The target is a DUF4891 domain-containing protein from Bacteroides, possibly just one domain of it. The site is a set of strands and their neighboring loops, with a mix of aromatic, aliphatic and charged side chains.

The target sequence: MKAFLPLLLSFFFIISCQQHKEATISPIDEEDELQEEADSLPRATAIFWLDKYHMKELKKDDVLTFRTAKAKVIIRNDGTIELLSFVEQQSGNAQRYIRYRLKDFKVKKILMDNGYINPGEQYVQLRYIPALARRVK

The starting design, an 88-residue minibinder: MKFAVYQADGDNPLYIEVDADGFSEKSVAIAAAAFAAVRLAGDEPEQKFLIVDVEELSEETYRVKLRDENGKEYDLIVRPSEEGPVFQ

Modelled complex:
Amino acid sequence: MKAFLPLLLSFFFIISCQQHKEATISPIDEEDELQEEADSLPRATAIFWLDKYHMKELKKDDVLTFRTAKAKVIIRNDGTIELLSFVEQQSGNAQRYIRYRLKDFKVKKILMDNGYINPGEQYVQLRYIPALARRVK
Amino acid sequence: MKFAVYQADGDNPLYIEVDADGFSEKSVAIAAAAFAAVRLAGDEPEQKFLIVDVEELSEETYRVKLRDENGKEYDLIVRPSEEGPVFQ
Repeated sequence: MKAFLPLLLSFFFIISCQQHKEATISPIDEEDELQEEADSLPRATAIFWLDKYHMKELKKDDVLTFRTAKAKVIIRNDGTIELLSFVEQQSGNAQRYIRYRLKDFKVKKILMDNGYINPGEQYVQLRYIPALARRVK
Repeated sequence: MKFAVYQADGDNPLYIEVDADGFSEKSVAIAAAAFAAVRLAGDEPEQKFLIVDVEELSEETYRVKLRDENGKEYDLIVRPSEEGPVFQ
């Protein structure tokens, strides 16, 4: 007789209903490194898209390329970002482009006011489009 | 412009925002699919996606198929969304 199994199943059913509704705008969209907990490398607290995709008209057979650099930064109270170092080595061109984009980048005030992104020293992921980096020298 | 991007068999969308200025609806939908694919593919330093197929399913809904460097395909449904990422 397997009477102990029904108790466990009934216990979890309520929790799953609540979590399903919260996932649509959850912190997962900020990529808190749920996939990267397996290693000992520093975890990023946020992902910043330095480029909101400005490319030619896209069509079938095109190739899209994205690059991500994990970096140690200081996020200031006014939302500006100071780059300290990269977790993995970046080319001189990549570093120059990332610094150029960070110069005018500001974390949205609502993200900081709501506690999604906190000021201070932390690791973040910086995503950019390499094709755009070649145009800015 | 904000999009909800679904995997073909999924009911948990990724919310994506793309700069639509100066581009067609189709091109912007393809970009939204690619941004979603970057998040689905994991945290690699460089990611490349071939645009394998694009189909308009209805007036504002697109099916976009992408293929990464490992041959993995992403079959994605893209449509406009009032909900969007709280993102930078």

All structures and outcomes here are computed, with each swap's effect inferred from a predicted interface rather than measured. Every step is compared with the running best, initially the starting design. Residues belong to the binder unless marked as the target's.

Step 1. Is D19N+F23M+A31L positive, negative or null for predicted affinity?

Result: Null, most likely, so the starting design stays. Loop residue 19 loses its contact with target K52. M23 lies against target M55 and L58, where F23 lay along target M55, K56 and E57, and in the helix the longer L31 reaches target M55. The gains and losses may simply cancel.

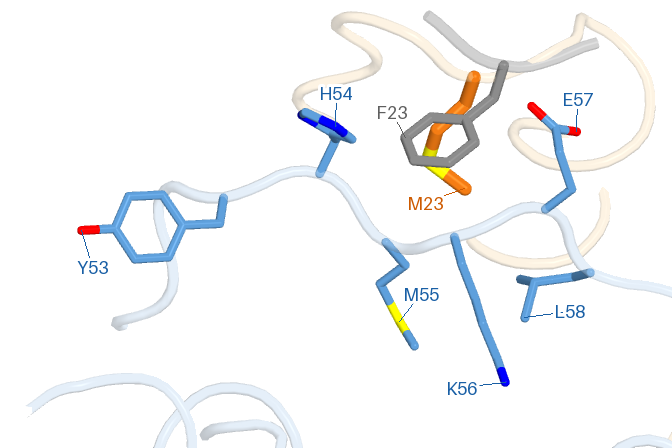
F23M beside target residues Y53 to L58, with the old side chain in gray, the new one in orange and the target's residues in blue. These views use one predicted model apiece and draw its polar contacts as dashes; some don't hold up in repeat predictions, and the text doesn't count them.

Step 2. Is it true that F49S+L50D leaves predicted binding unaffected?

Result: No, binding is predicted to drop sharply. Both positions lie in the binder's third strand, where F49 pairs its backbone with target L64 and rests its ring on target F66, while L50 touches target D61. The variant cannot be placed on the target with confidence. Plausibly serine gives up hydrophobic packing and aspartate is repelled by target D61, but the two effects are not separated.

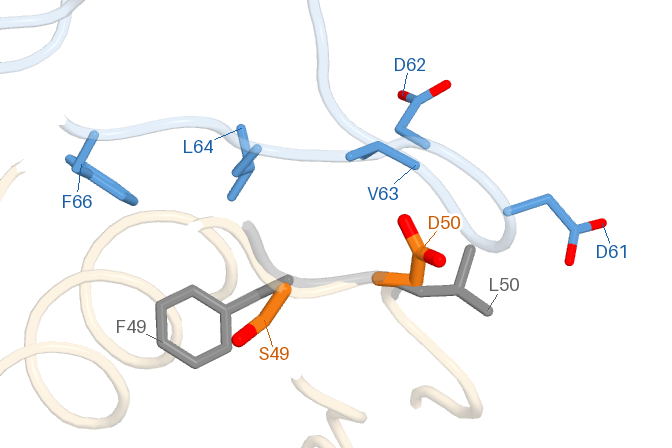
F49S+L50D laid onto the earlier design's pose, near target D61, L64 and F66.

Step 3. Does D19N+F35M+V38A leave the modelled affinity as it is?

Result: No, modelled affinity increases, and all three swaps enter the running best. In the helix, M35 keeps the contact F35 had with target W49. A38 still sits against target W49 and F66, and its backbone now hydrogen-bonds to target R127. N19 adds a contact with target H54 and A34 reaches target L64, though D43 loses its bond to target Q125. Slimmer side chains may let the helix settle against the target's rings, but no single swap can take the credit.

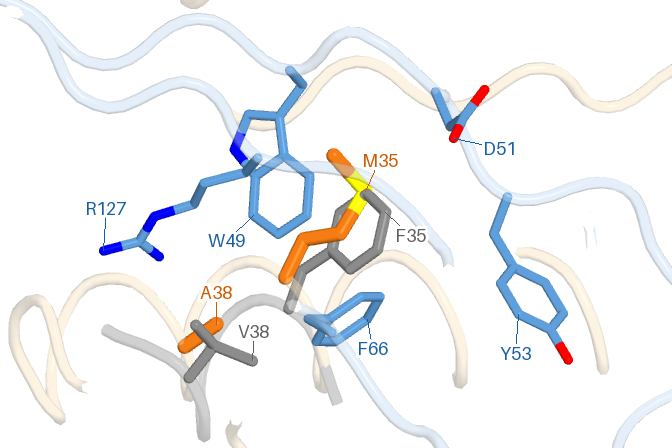
F35M+V38A with target W49, Y53, F66 and R127.

Step 4. Is S27D+A38L a gain or a loss for predicted binding?

Result: Seemingly a large loss. At the start of the helix, D27 keeps the hydrogen bond to the backbone of target L58 but loses serine's packing against target E57 and L58. L38 loses target W49 and the backbone bond to target R127. The binder shifts, and S24 lets go of target E57. An acid beside a target glutamate and crowding at position 38 are both reasonable suspects.

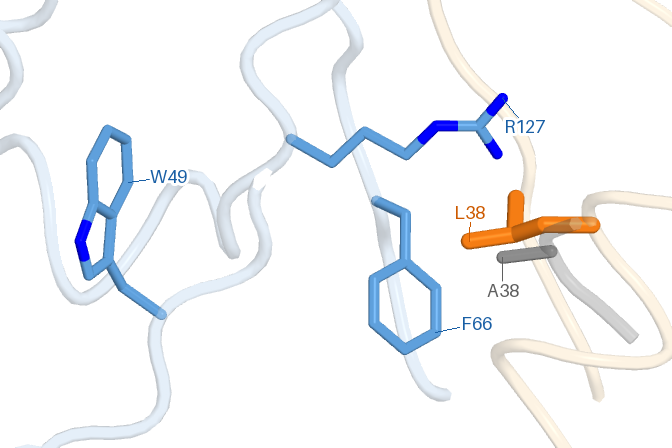
A38L with target W49, F66 and R127.

Step 5. How does I30D+G42D+Q88H rate for predicted affinity: positive, negative or null?

Result: Strongly negative, most likely. In the running best, I30 in the helix covers target L58, and the backbone of loop residue G42 bonds to target R127. The terminal Q88 pairs with the backbone of target W49 and nestles among target F105, V107, K108 and L111. No reliable complex emerges for the variant. Putting a charge against a leucine is probably costly, though any of the three swaps could contribute.

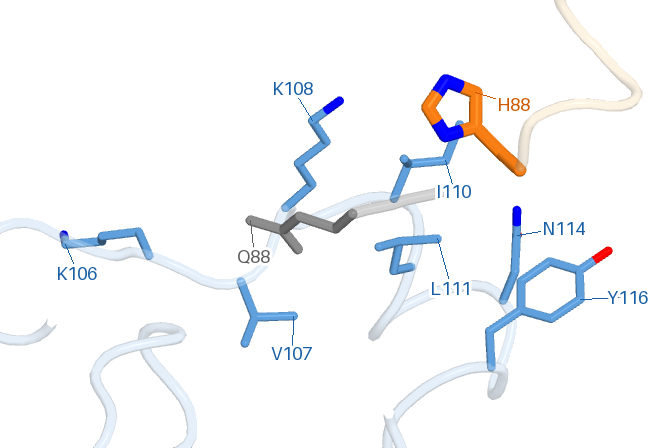
Q88H laid onto the earlier design's pose, near target K106, V107, K108 and L111.

Step 6. Would predicted binding be unaffected by A32V+M35F?

Result: No, binding is expected to drop. Helix position 32 makes no lasting contact as either residue. The restored F35 touches target W49, as methionine does, and adds target R127, but the binder moves, separating A34 from target L64 and Q88 from target L111. Flexible methionine may fit better than a rigid ring, although an indirect effect of V32 remains possible.

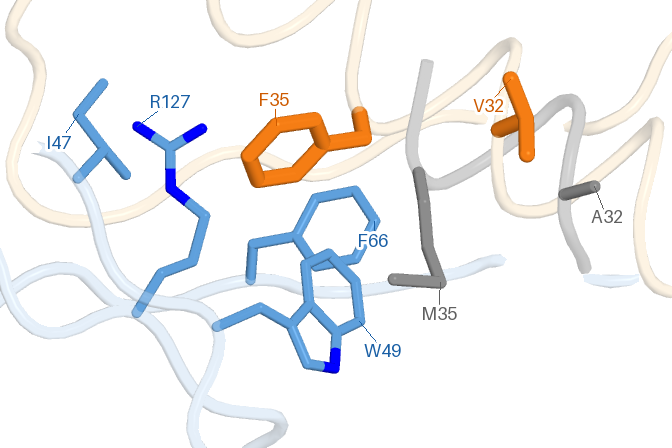
A32V+M35F with target I47, W49, F66 and R127.

Step 7. Does S24E+E46D leave the computed affinity intact?

Result: No, computed affinity drops steeply. Loop residue S24 hydrogen-bonds to target E57 through both backbone and side chain, and E24 replaces those bonds with a close approach of two negative charges. In the third strand, the shorter D46 keeps the salt bridge to target R67 but no longer touches target T65. The binder also shifts. Repulsion is a likely cause, perhaps compounded by the lost packing.

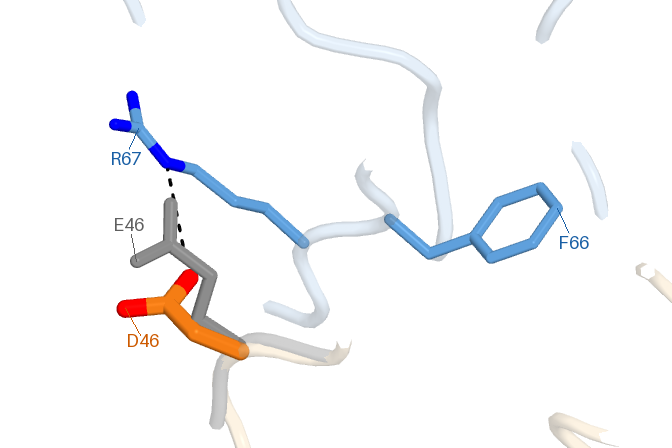
E46D beside target F66 and R67, with the old binder laid onto the new pose.

Step 8. Would you call E17M+A38F+Q47R a gain or a loss for modelled binding?

Result: Seemingly a heavy loss. M17, in the second strand, gives up the salt bridge to target K108. F38, like leucine before it, loses target W49 and the backbone bond to target R127. R47 preserves the backbone pairing with target F66, but the binder is displaced and Q88 no longer pairs with target W49. Bulk at position 38 is again suspect, alongside the missing charge pair.

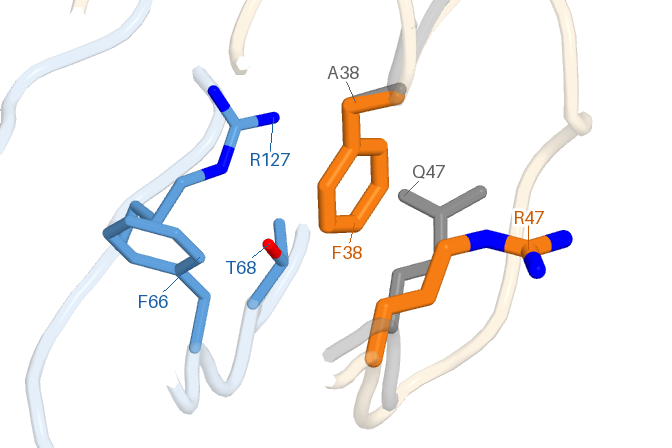
A38F+Q47R near target F66, T68 and R127, with the old binder laid onto the new pose.

Step 9. For predicted affinity, is M35G+Q88Y positive, negative or null?

Result: Negative, most likely. Glycine has no side chain to lay on target W49 and only grazes target R127. Y88 leaves glutamine's site for target A44 and I47, and in the altered pose D21 replaces E17 as the salt-bridge partner of target K108. Lost packing, glycine's tendency to loosen a helix and the relocated terminus could each play a part.

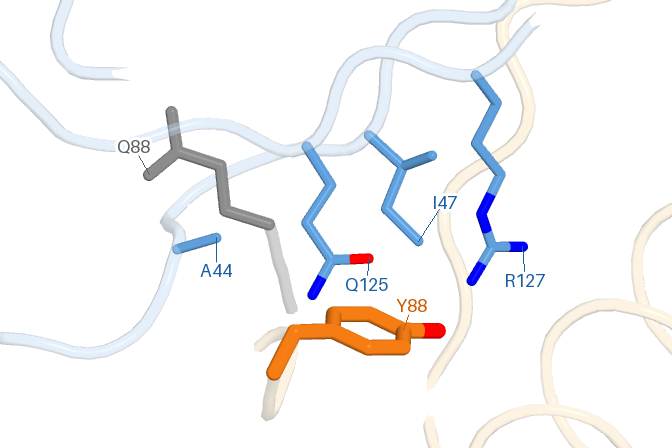
Q88Y near target A44, I47, Q125 and R127, with the old binder laid onto the new pose.

Step 10. Is it true that S24V+K48F+F49Y makes no difference to predicted binding?

Result: No, predicted binding falls a long way. Valine lacks the hydroxyl that S24 offers target E57. In the third strand, K48 lies against target T65 and F49 against target F66, and the swaps introduce a ring at the first position and a hydroxyl at the second. These might disturb strand pairing, but the variant's placement is too uncertain to tell.

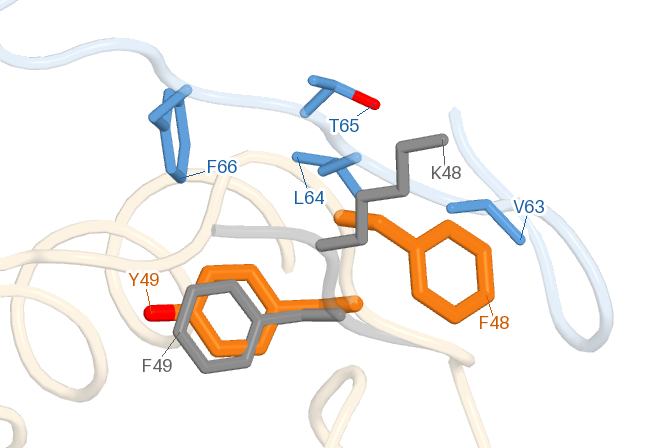
K48F+F49Y laid onto the earlier design's pose, along target V63 to F66.

Step 11. Does the expected affinity stay the same with A31L+R39Q?

Result: No, expected affinity increases, and both helix swaps join the running best. A31 touches target Y53, whereas L31 reaches target F66. Q39 keeps arginine's contact with target I47 and adds a hydrogen bond to target W49. M35 also gains target F66 and N19 pairs with the backbone of target Y53, while a few packing contacts elsewhere lapse. A31L brings no net gain in step 1, so the benefit may come from Q39 or from leucine's new surroundings.

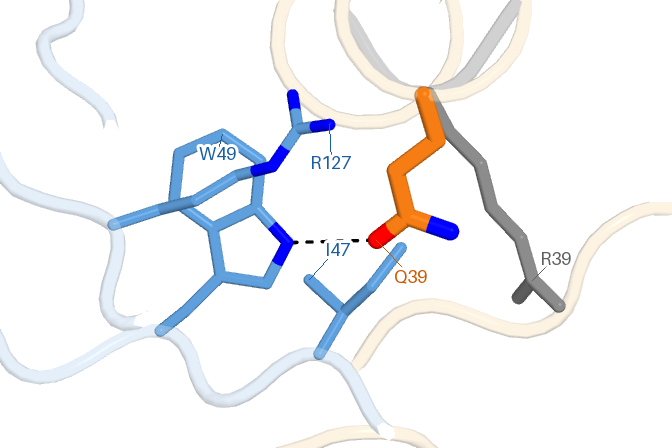
R39Q with target I47, W49 and R127.

Step 12. In your view, is M35W+Q88Y a gain or a loss for predicted binding?

Result: Seemingly a large loss. W35 still touches target W49 and F66. Y88 retains the backbone pairing with target W49, though not glutamine's bonds to the backbone of target K106 and K108. Hydrogen bonds also vanish between N19 and target Y53, Q39 and target W49, and Q47 and target R127. The larger rings appear to keep their packing at the expense of polar contacts.

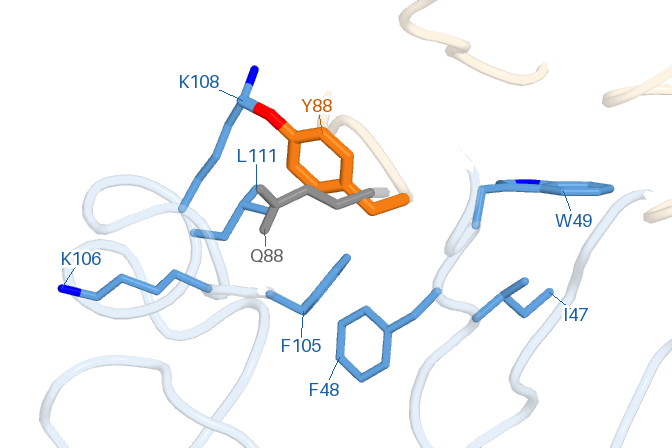
Q88Y among target F48, W49, F105, K108 and L111.

Step 13. Would you rate E44T+E46V as positive, negative or null for computed affinity?

Result: Strongly negative, most likely. Loop residue E44 only brushes target T68, but E46 lies across target T65 and R67 and forms a salt bridge with the arginine. The variant finds no dependable binding position. Valine cannot supply that charge pair, which makes it the likelier cause, although neither swap is tested alone.

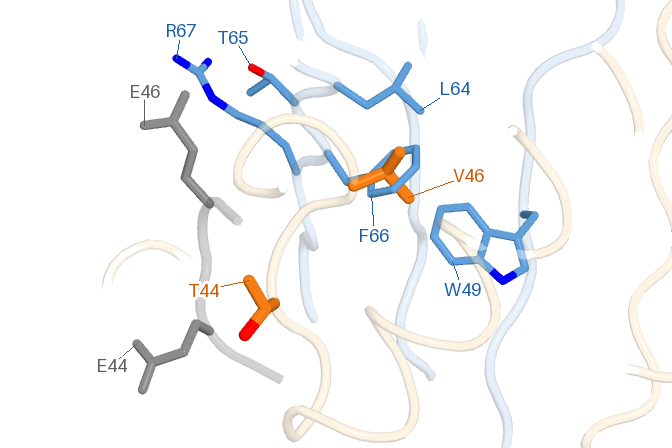
E44T+E46V laid onto the earlier design's pose, near target T65, F66 and R67.

Step 14. Is modelled binding unaffected by F23M+D43S?

Result: No, binding is predicted to rise, and both loop swaps are carried forward. F23 touches target H54 and M55, whereas M23 touches target Y53 and M55. S43 trades aspartate's salt bridge with target K70 for a hydrogen bond. These modest changes do not clearly explain the gain, and F23M is also part of the neutral step 1.

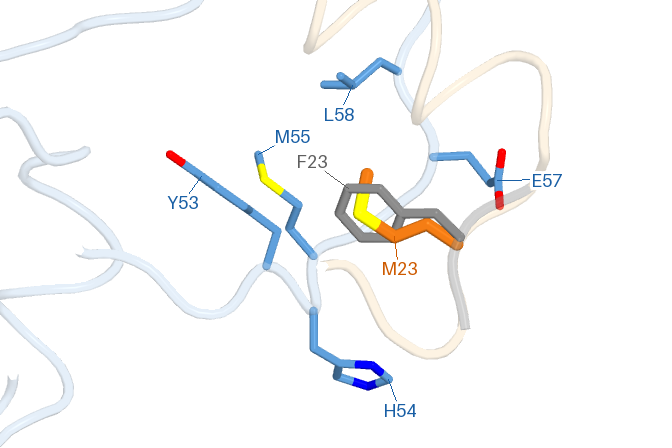
F23M near target Y53, H54 and M55, with the old binder laid onto the new pose.

Step 15. Does predicted affinity remain intact after Y15F+V18G?

Result: No, predicted affinity drops. Both positions are in the second strand. Residue 15 has no stable target contact in either form, while G18 loses valine's packing on target Y53. The binder shifts, breaking the backbone pairing of D21 with target Y53 and the bond from S43 to target K70. Valine may help both by covering the tyrosine and by stiffening the strand.

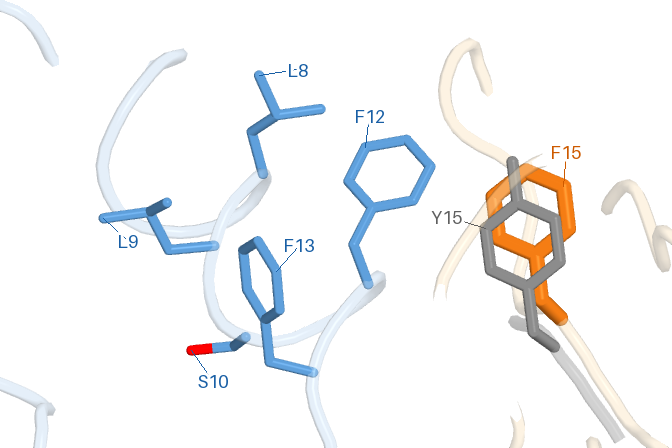
Y15F with target L8, L9, S10, F12 and F13.

Step 16. Is A20E+L50M a gain or a loss for expected binding?

Result: Seemingly neither, so the running best stands. Loop residue 20 only skims target Y53 as either alanine or glutamate. M50 keeps leucine's contact with target D61 and adds target V63, while some contacts with target E57 and the bond to target K70 are lost. Both positions appear to tolerate these substitutes.

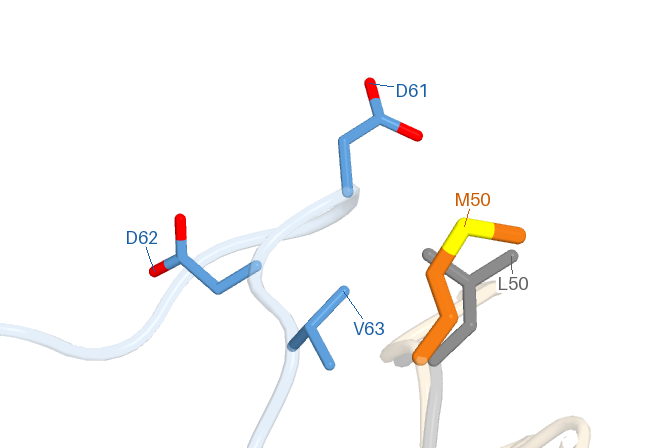
L50M beside target D61, D62 and V63.

Step 17. Is the predicted effect of L31A+A38F+Q88A on affinity positive, negative or null?

Result: Strongly negative, most likely. A31 touches target M55 instead of target Y53 and F66. F38 spreads over target W49, F66, R67, T68 and R127 but loses the backbone bond to that last residue. Meanwhile V18, N19 and D21 lose their hold on target Y53. Q88 already lacks a stable contact in the running best, as does A88, so the helix swaps are the likelier cause. Extra contacts at one position can evidently accompany a poorer fit overall.

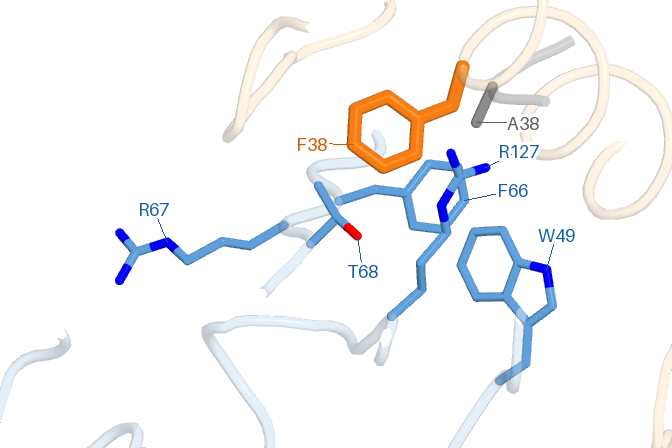
A38F with target W49, F66, R67, T68 and R127.

The overall best is the design from step 14. It carries D19N+F23M+A31L+F35M+V38A+R39Q+D43S and is predicted to bind far better than the starting design.

Its sequence: MKFAVYQADGDNPLYIEVNADGMSEKSVAILAAAMAAAQLAGSEPEQKFLIVDVEELSEETYRVKLRDENGKEYDLIVRPSEEGPVFQ

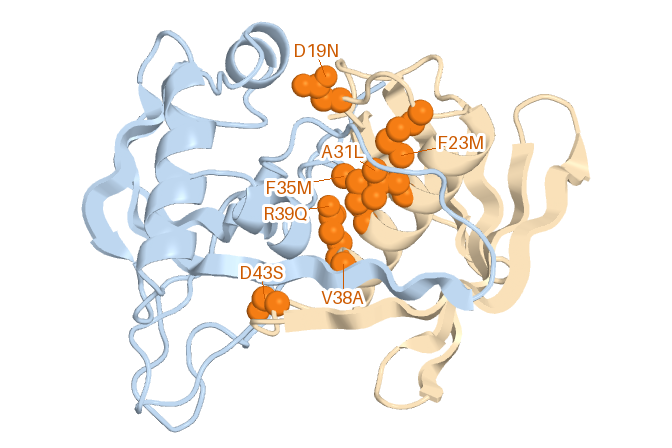
The whole final complex, with the target in pale blue, the binder in pale orange and the side chains that differ from the start as orange spheres.

The predictions favor a binder that pairs its backbone, from P45 to I51, with the target strand running from D61 to T68. Along this edge they favor glutamate at 46, facing target R67, and phenylalanine at 49, on target F66. Position 50 accepts leucine or methionine.

Over target W49, Y53 and F66, the favored helix has leucine at 31, flexible methionine at 35, small alanine at 38 and hydrogen-bonding glutamine at 39, with hydrophobic I30 on target L58. V18 and M23 pack around target Y53 while N19 and D21 bond to its backbone. Small hydroxyl side chains at 24 and 27 suit target E57, and glutamate at 17 complements target K108.

Because the swaps come in groups, what to avoid is an inference. The predictions disfavor acids next to target E57, L58 or D61, leucine or phenylalanine at 38, rings or glycine at 35, and removal of the hydrophobic side chains at 18 and 49.